Reading the interface of a minibinder against a Nocardia WYL domain-containing protein

The surface this binder covers on the Nocardia WYL domain-containing protein is a mix of helices, loops and a short piece of strand. Much of it is nonpolar or aromatic, with exposed backbone and a few polar and charged side chains in between. The binder is 93 residues long and meets it mainly through helices 3 and 4 and the loop joining them.

Target sequence: MGSLTKSFAPPTGFEPAAHLLSALATAPYRHEVSIRVQGTLTQVRALLPATIATVREIDSPPPDTRPWVRVRIRAEQLDWIPPVLAGLNRPFVIEHPDILNDAVRALARRLTAAADESETHG

Starting binder: SKWKIALKKVIDALREILRKNFKPKALKNAIKKIDDAIKAVDEDEGLSEKKKKAIKELLKEIREILEGVLDGKNKNPNLRYIIRHDIEELERV

Structure prediction before any mutation:
């Protein structure tokens, strides 16, 4: 047994970006993505603008005392998410969907292979 | 309707940014189309005030991204993915 997804009712007074995305939704996106990222609201919002993601402060995961945020993204396709997460250059944990973990691992394998190839030819 | 036509022009301008790899001319054109679309939304008599506010906020946020690129302050390595998602958002409006 494992809860891979948490279901939350959005609170009143939710971020303007989250409220905006909710008000505009005339057709559902295929995927909802939830990711925890190490950083302050300011740091993460600079990298993930409100047009693509909602960002909320959360409690830090013990024993870590650094700030953490929850990022939610609605997406039709998931293929662009792993490169975007890599570009954060910050620790992150994928909450759902689980298939993103496989995609992140696949990206990591491609990058490792490229680095290995460059060392033998470079 | 007039605002939907204006949104389609924004989408086309954003696609042109991607094709032209963020050339200043393409960025400036997209900002102009966004400003036109904000005006068309504002002037529309059929949209609810809630929907007007939501569409204008989305357009303003995209505008800020493009201005930051144009003035060199936005160096986000994921700009291409962000713009693609913005296009998808506008298409769902």
């Amino acid at each position: 047994m494992g809860s891979l997804t948490k279901s939350f009712a959005p609170p009143t007074g939710f971020e303007p970006a989250a409220h905006l995305l909710s008000a505009l939704a005339t057709a559902p996106y295929r995927h909802e993505v939830s990711i925890r990222v190490q950083g302050t609201l300011t740091q993460v919002r600079a990298l993930l603008p409100a047009t693509i993601a909602t960002v909320r402060e959360i409690d830090s995961p013990p024993p870590d005392t650094r700030p953490w945020v929850r990022v939610r993204i609605r997406a039709e396709q998931l293929d662009w998410i792993p490169p975007v997460l890599a570009g954060l250059n910050r620790p992150f944990v994928i909450e759902h969907p689980d298939i993103l973990n496989d995609a992140v691992r696949a990206l990591a394998r491609r990058l490792t292979a490229a680095a290995d190839e460059s060392e033998t030819h470079g | 309707s007039k605002w939907k036509i204006a949104l389609k022009k924004v989408i086309d301008a954003l696609r042109e940014i991607l094709r032209k790899n963020f050339k200043p001319k393409a960025l400036k054109n997209a900002i102009k189309k966004i400003d036109d679309a904000i005006k068309a939304v504002d002037e529309d008599e059929g949209l609810s005030e809630k929907k007007k506010k939501a569409i204008k906020e989305l357009l303003k946020e995209i505008r800020e991204i493009l201005e930051g690129v144009l003035d060199g302050k936005n160096k986000n390595p994921n700009l291409r993915y962000i713009i693609r998602h913005d296009i998808e958002e506008l298409e769902r409006v």

Nothing here is measured: the structures are models, and every verdict on binding is a prediction drawn from them. Each mutant is built on and compared with the current lead, initially the starting binder. Residues belong to the binder unless marked as the target's.

1. Carrying L58V + I62S + D86S + R92L, the binder is predicted to bind far worse than the current lead. The model cannot place it reliably, so only the old contacts are available. L58 packs against target T51, I62 grazes it and D86 hydrogen bonds to it, while R92 lies against target Y29 and forms a salt bridge with target E76. Shortening the side chains around T51 while removing that charge probably weakens two sites at once.

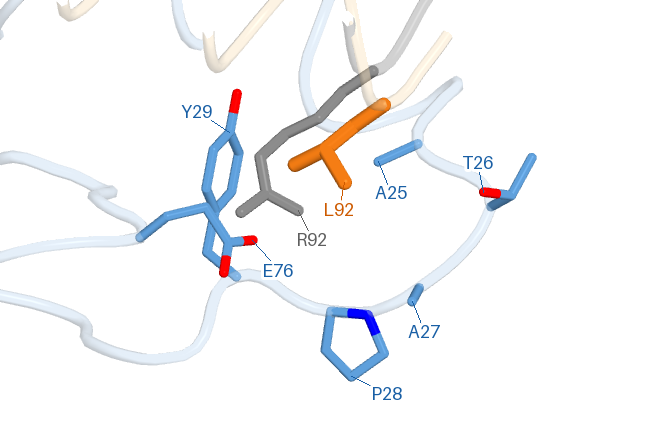
R92L near target A25 to Y29 and E76, with the old side chain gray, the new one orange and target residues blue. Only one of the repeated predictions is pictured each time, with dashes for its possible hydrogen bonds; the text follows the consensus of the predictions, so the two can differ.

2. A54G + E57L + E61R + V93A: a much worse binder by prediction, with no dependable docked structure. In the lead, A54 rests on target L24, while E57, E61 and V93 only brush the surface. Glycine removes that packing and tends to destabilize helices, which makes it a suspect, but the mutations cannot be separated here.

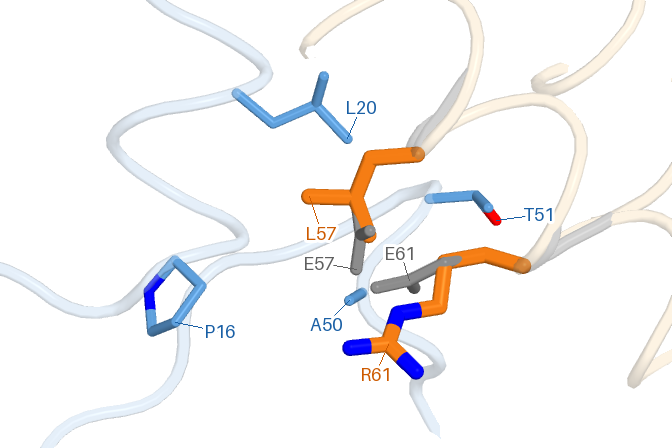
E61R and E57L laid onto the lead's pose, beside target P16, L20, A50 and T51.

3. Honestly, the K50Y + L58Q + E61Q + E89D mutant looks like a wash in the model. Y50 gains packing on target L20 and L24, Q61 reaches target A17, and Q58 moves from target T51 to L21. The shorter D89 keeps the hydrogen bond to target Y29 but stops packing on it. Gains and losses may simply cancel, and the starting binder stays in front.

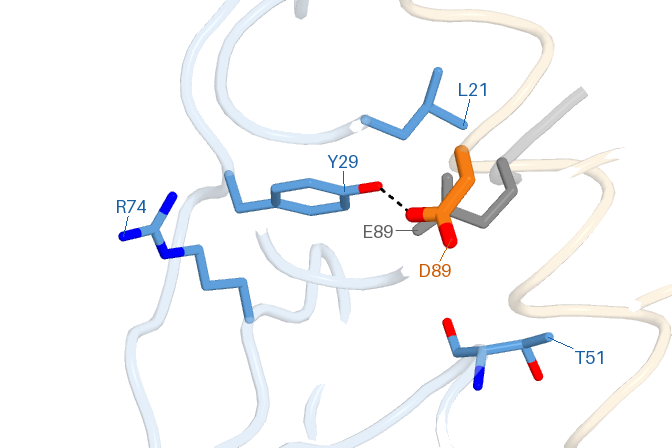
E89D with target L21, Y29, T51 and R74.

4. Against the current lead, the I62Q + N76L + E88Y variant loses heavily on predicted affinity. Its position on the target is unresolved. I62 and E88 make only marginal contact in the lead, but N76 hydrogen bonds to the backbone of target L47. A leucine side chain cannot do that, so a lost loop anchor is a plausible contributor.

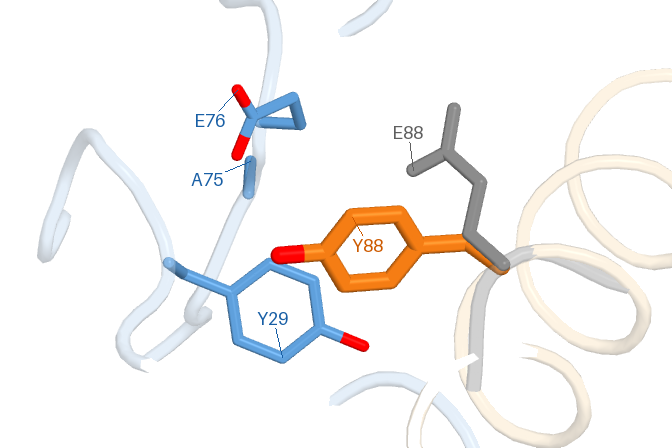
E88Y superimposed on the lead's pose, near target Y29, A75 and E76.

5. If you make K50E + K51R + E57L in this binder, predicted binding goes up. E57 hardly reaches target L20, whereas L57 packs on target A17. Position 50 goes from skimming target A23 to packing on L24, which R51 now also brushes. Leucine seems a better match than a carboxylate for this nonpolar helix, though the credit is shared. E57L also appears in mutant 2, so it guarantees nothing by itself. All three mutations are carried forward.

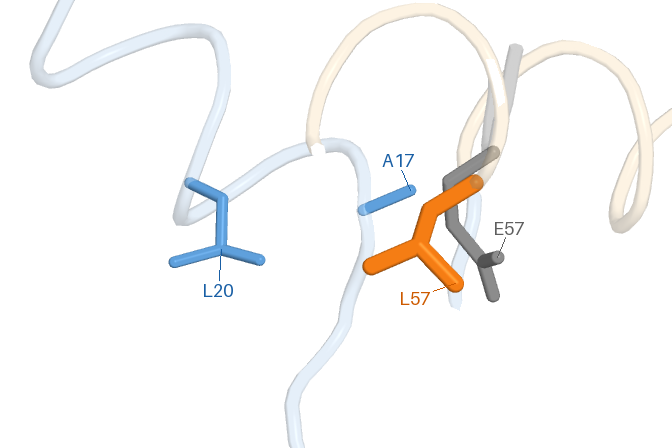
E57L alongside target A17 and L20.

6. In this model, I17V + K53A + E61L + I65Q appears to leave the binder better at binding the target. L61 packs on target T51, as the glutamate does by this stage, but without bringing a charge. Q65 trades packing on target P49 for a hydrogen bond to T51. Threonine has both a methyl and a hydroxyl, so a greasy neighbor plus a polar one may suit it. A53 gains contact with target L20, and position 17 stays off the interface. This becomes the current lead.

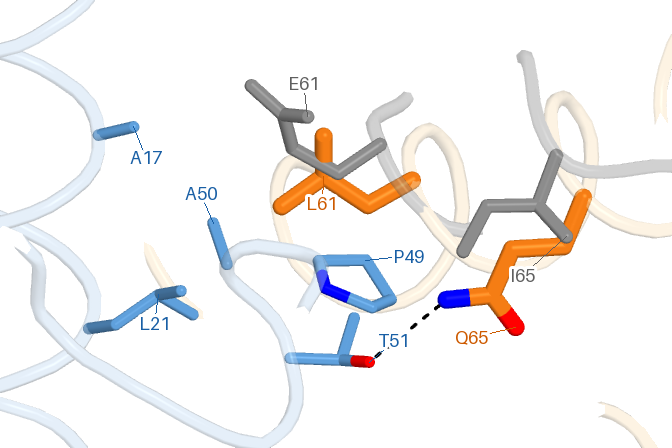
E61L and I65Q among target A17, L21, P49, A50 and T51.

7. Carrying N76I + I82D + R92E, the binder is expected to bind far worse than the current lead. No trustworthy complex emerges, and each mutation has a likely cost. Isoleucine cannot replace the hydrogen bonds from N76 to the backbone of target A46 and L47. Aspartate puts a charge where I82 nestles against target P49 and I52. Glutamate at 92 would repel target E76, the arginine's salt bridge partner.

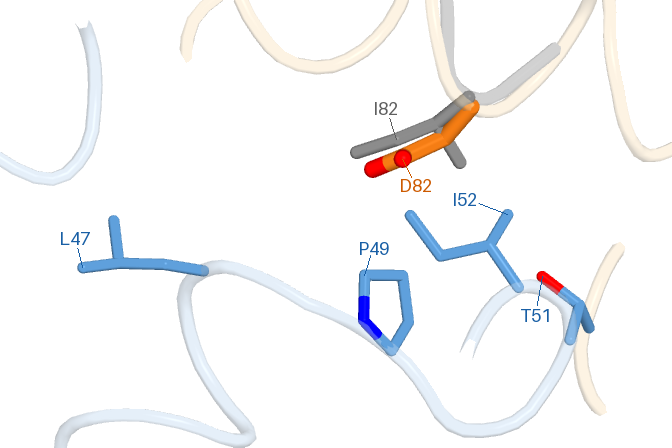
I82D overlaid on the lead's pose, with target L47, P49, T51 and I52.

8. E89A: a better binder, according to the prediction. The glutamate packs on and hydrogen bonds to target Y29 and forms a salt bridge with target R74, while alanine only grazes Y29. However, H85 now packs on Y29, R92 on target A25 and P77 on target L47, although some other contacts lapse. The glutamate's bonds may not repay the cost of stripping water from its charge, or its removal may let the neighbors settle closer. E89A joins the lead.

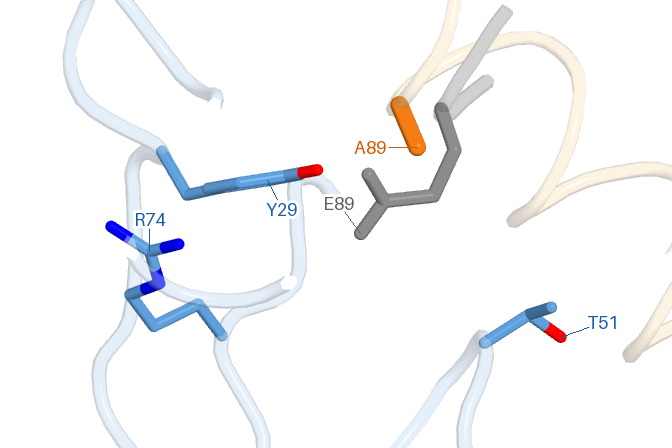
E89A with target Y29, T51 and R74.

9. Honestly, L14M + V69I + R80Y + E88D looks like a wash for predicted binding. Positions 14, 69 and 80 have no consistent contact with the target before or after. D88 keeps the glutamate's charge and its faint contact with target Y29 and E76. The interface hardly changes, and the lead stands.

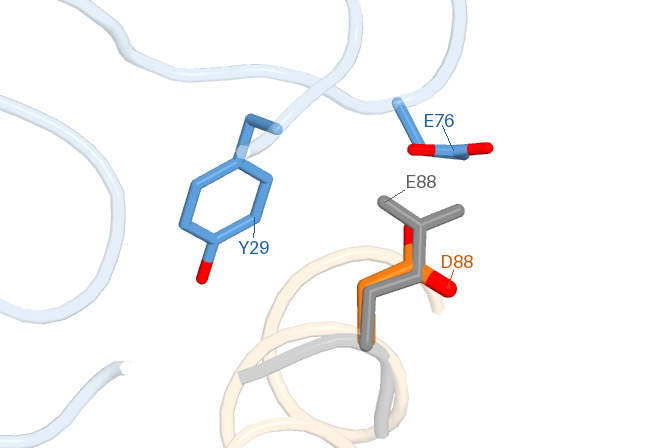
E88D next to target Y29 and E76.

10. Against the current lead, the Q65Y + R84L + D86Y + A89R variant loses badly on computed affinity. The model finds no convincing way to dock it. In the lead, Q65 and D86 hydrogen bond to target T51, and R84 pairs with target D79 while lying on W80. Bulky tyrosines may crowd T51, leucine cannot form the salt bridge, and arginine puts a long, charged side chain where alanine has just helped. Any of these could contribute.

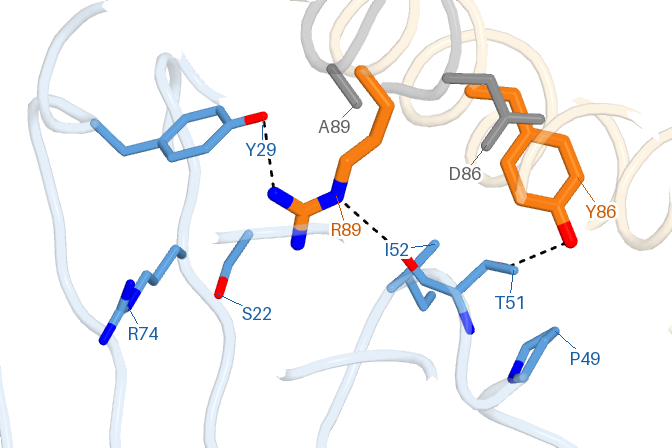
A89R and D86Y near target S22, Y29, P49, T51, I52 and R74.

11. If you make R51Y + L57A + R92P, predicted binding drops sharply. Y51 packs on target L24 but loses the arginine's hydrogen bond to its backbone. A57 only skims target A17, where leucine covers both A17 and L21. R92 runs along the target loop from A25 to Y29, hydrogen bonding to T26 and the P28 backbone and pairing with target E76. Proline keeps only the packing on A27, and having no backbone NH, it may also distort the end of helix 4.

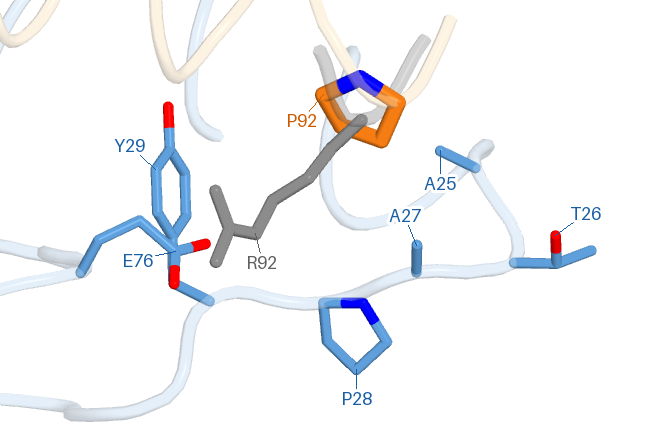
R92P beside the target's A25 to Y29 loop and E76.

12. In this model, R92A alone leaves the binder much worse at binding the target. Alanine still packs on target A25 and Y29, and its backbone still hydrogen bonds to target T26. The E76 salt bridge, the bond to the P28 backbone and the packing on A27 all disappear from the target side. This single mutation shows that the arginine side chain matters, probably through both its reach and its charged tip.

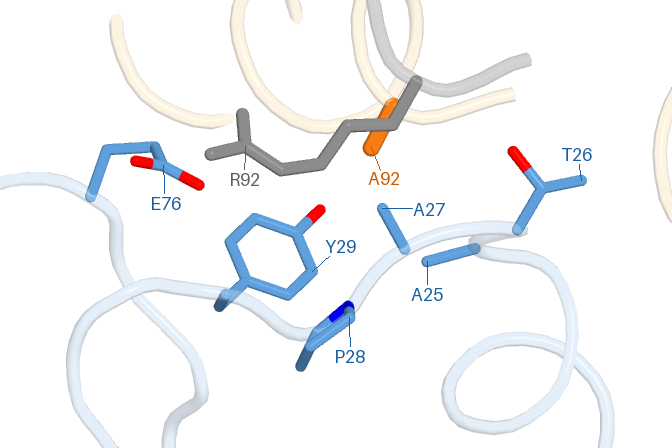
R92A with target A25, T26, A27, P28, Y29 and E76.

13. Carrying E88R, the binder is predicted to bind worse than the current lead. E88 only brushes target Y29 and E76, and arginine makes no lasting contact, despite the acidic E76 nearby. Elsewhere, R84 loses its salt bridge with target D79 and R51 its bond to the backbone of target L24, while N78 and H85 gain contacts. The effect looks indirect, perhaps because R88 repels R84 and R92, each a helical turn away.

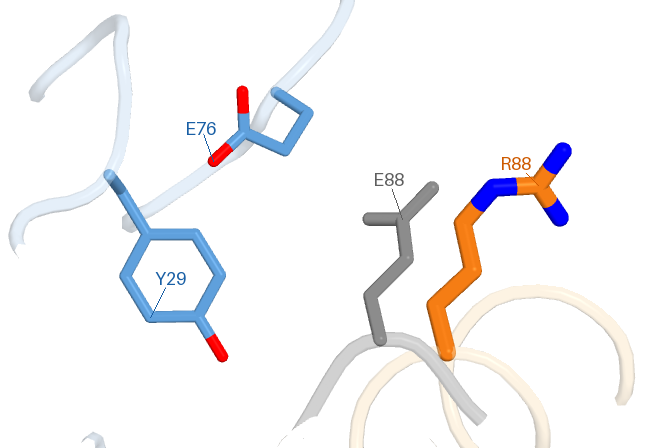
E88R near target Y29 and E76.

14. R92L: a worse binder in the model, though the drop is smaller than with alanine. Leucine retains the same contacts with target A25, T26 and Y29, and likewise misses A27, P28 and E76. Its extra bulk may recover some packing, but it cannot supply the polar bonds of a guanidinium group.

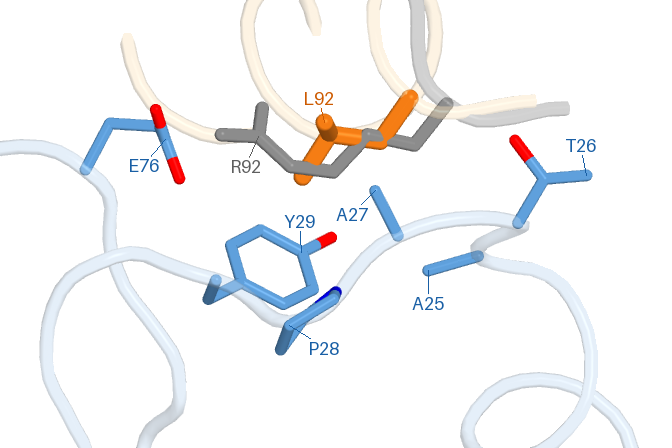
R92L against the target's A25 to Y29 loop and E76.

15. Honestly, the L61I mutant looks like a step backward in predicted binding. Both isomers pack on target T51, but Q65 loses its hydrogen bond to T51 and I82 comes off target I52, even as H85 gains a bond to the T51 backbone. Isoleucine branches closer to the helix backbone, which may nudge its neighbors out of place. Shape seems to matter here as well as hydrophobicity.

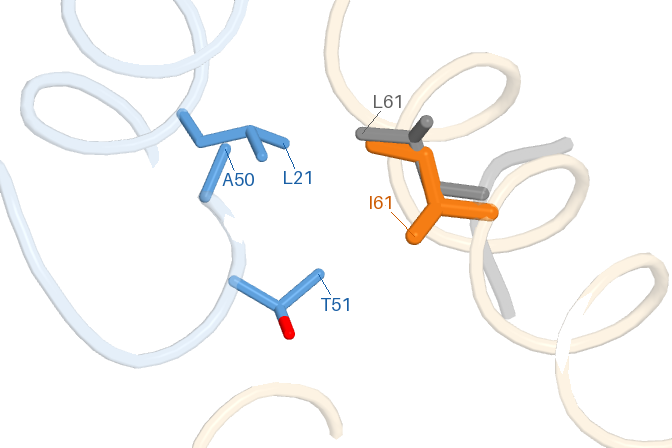
L61I with target L21, A50 and T51.

16. Against the current lead, the R51L + Q65Y + Y81V + E88I variant loses by a wide margin on predicted affinity. L51 gives up the hydrogen bond to the backbone of target L24, and Y65 swaps the bond to target T51 for packing on P49. V81 still touches target W80 but, unlike tyrosine, does not reach V84. I88 remains peripheral, and the salt bridge from R84 to target D79 is lost again. The damage may well be cumulative.

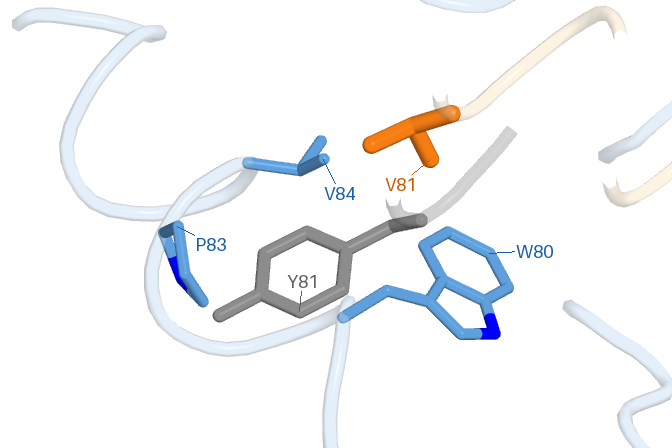
Y81V beside target W80, P83 and V84.

The best design overall is mutant 8, which carries I17V + K50E + K51R + K53A + E57L + E61L + I65Q + E89A. It is predicted to bind far better than the starting binder, and its interface is modeled with confidence.

Final binder: SKWKIALKKVIDALREVLRKNFKPKALKNAIKKIDDAIKAVDEDEGLSEERKAAIKLLLKLIREQLEGVLDGKNKNPNLRYIIRHDIEALERV

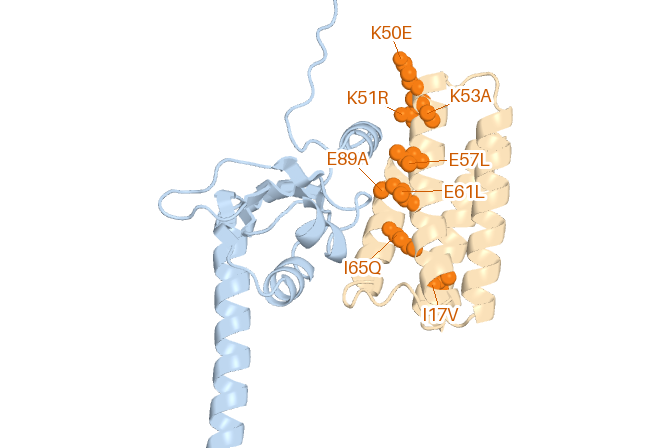
The whole final complex, with the target pale blue, the binder pale orange and side chains that differ from the start as orange spheres.

So what does this target want? The single mutations give the firmest guidance. The predictions favor arginine at 92, spanning the target's A25 to Y29 loop and reaching E76. They also favor alanine over glutamate at 89, leucine over isoleucine at 61, and glutamate over arginine at 88.

The rest is inferred from contacts and combined mutations. The predictions favor nonpolar A54, I55, L57 and L58 against the target's A17, L20, L21 and L24 patch, with R51 bonding to the L24 backbone. Around target T51, they favor the hydrogen bonding side chains Q65 and D86, with hydrophobic I82 on target P49 and I52. N76 holds the target's L47 backbone, aromatic Y81 covers target W80 and V84, R84 pairs with target D79, and H85 sits against target Y29 and I52 while bonding to its R74 backbone. On these predictions, avoid replacing R92, putting a charge at 82, crowding target T51 with large rings, or trading the polar anchors for purely greasy side chains.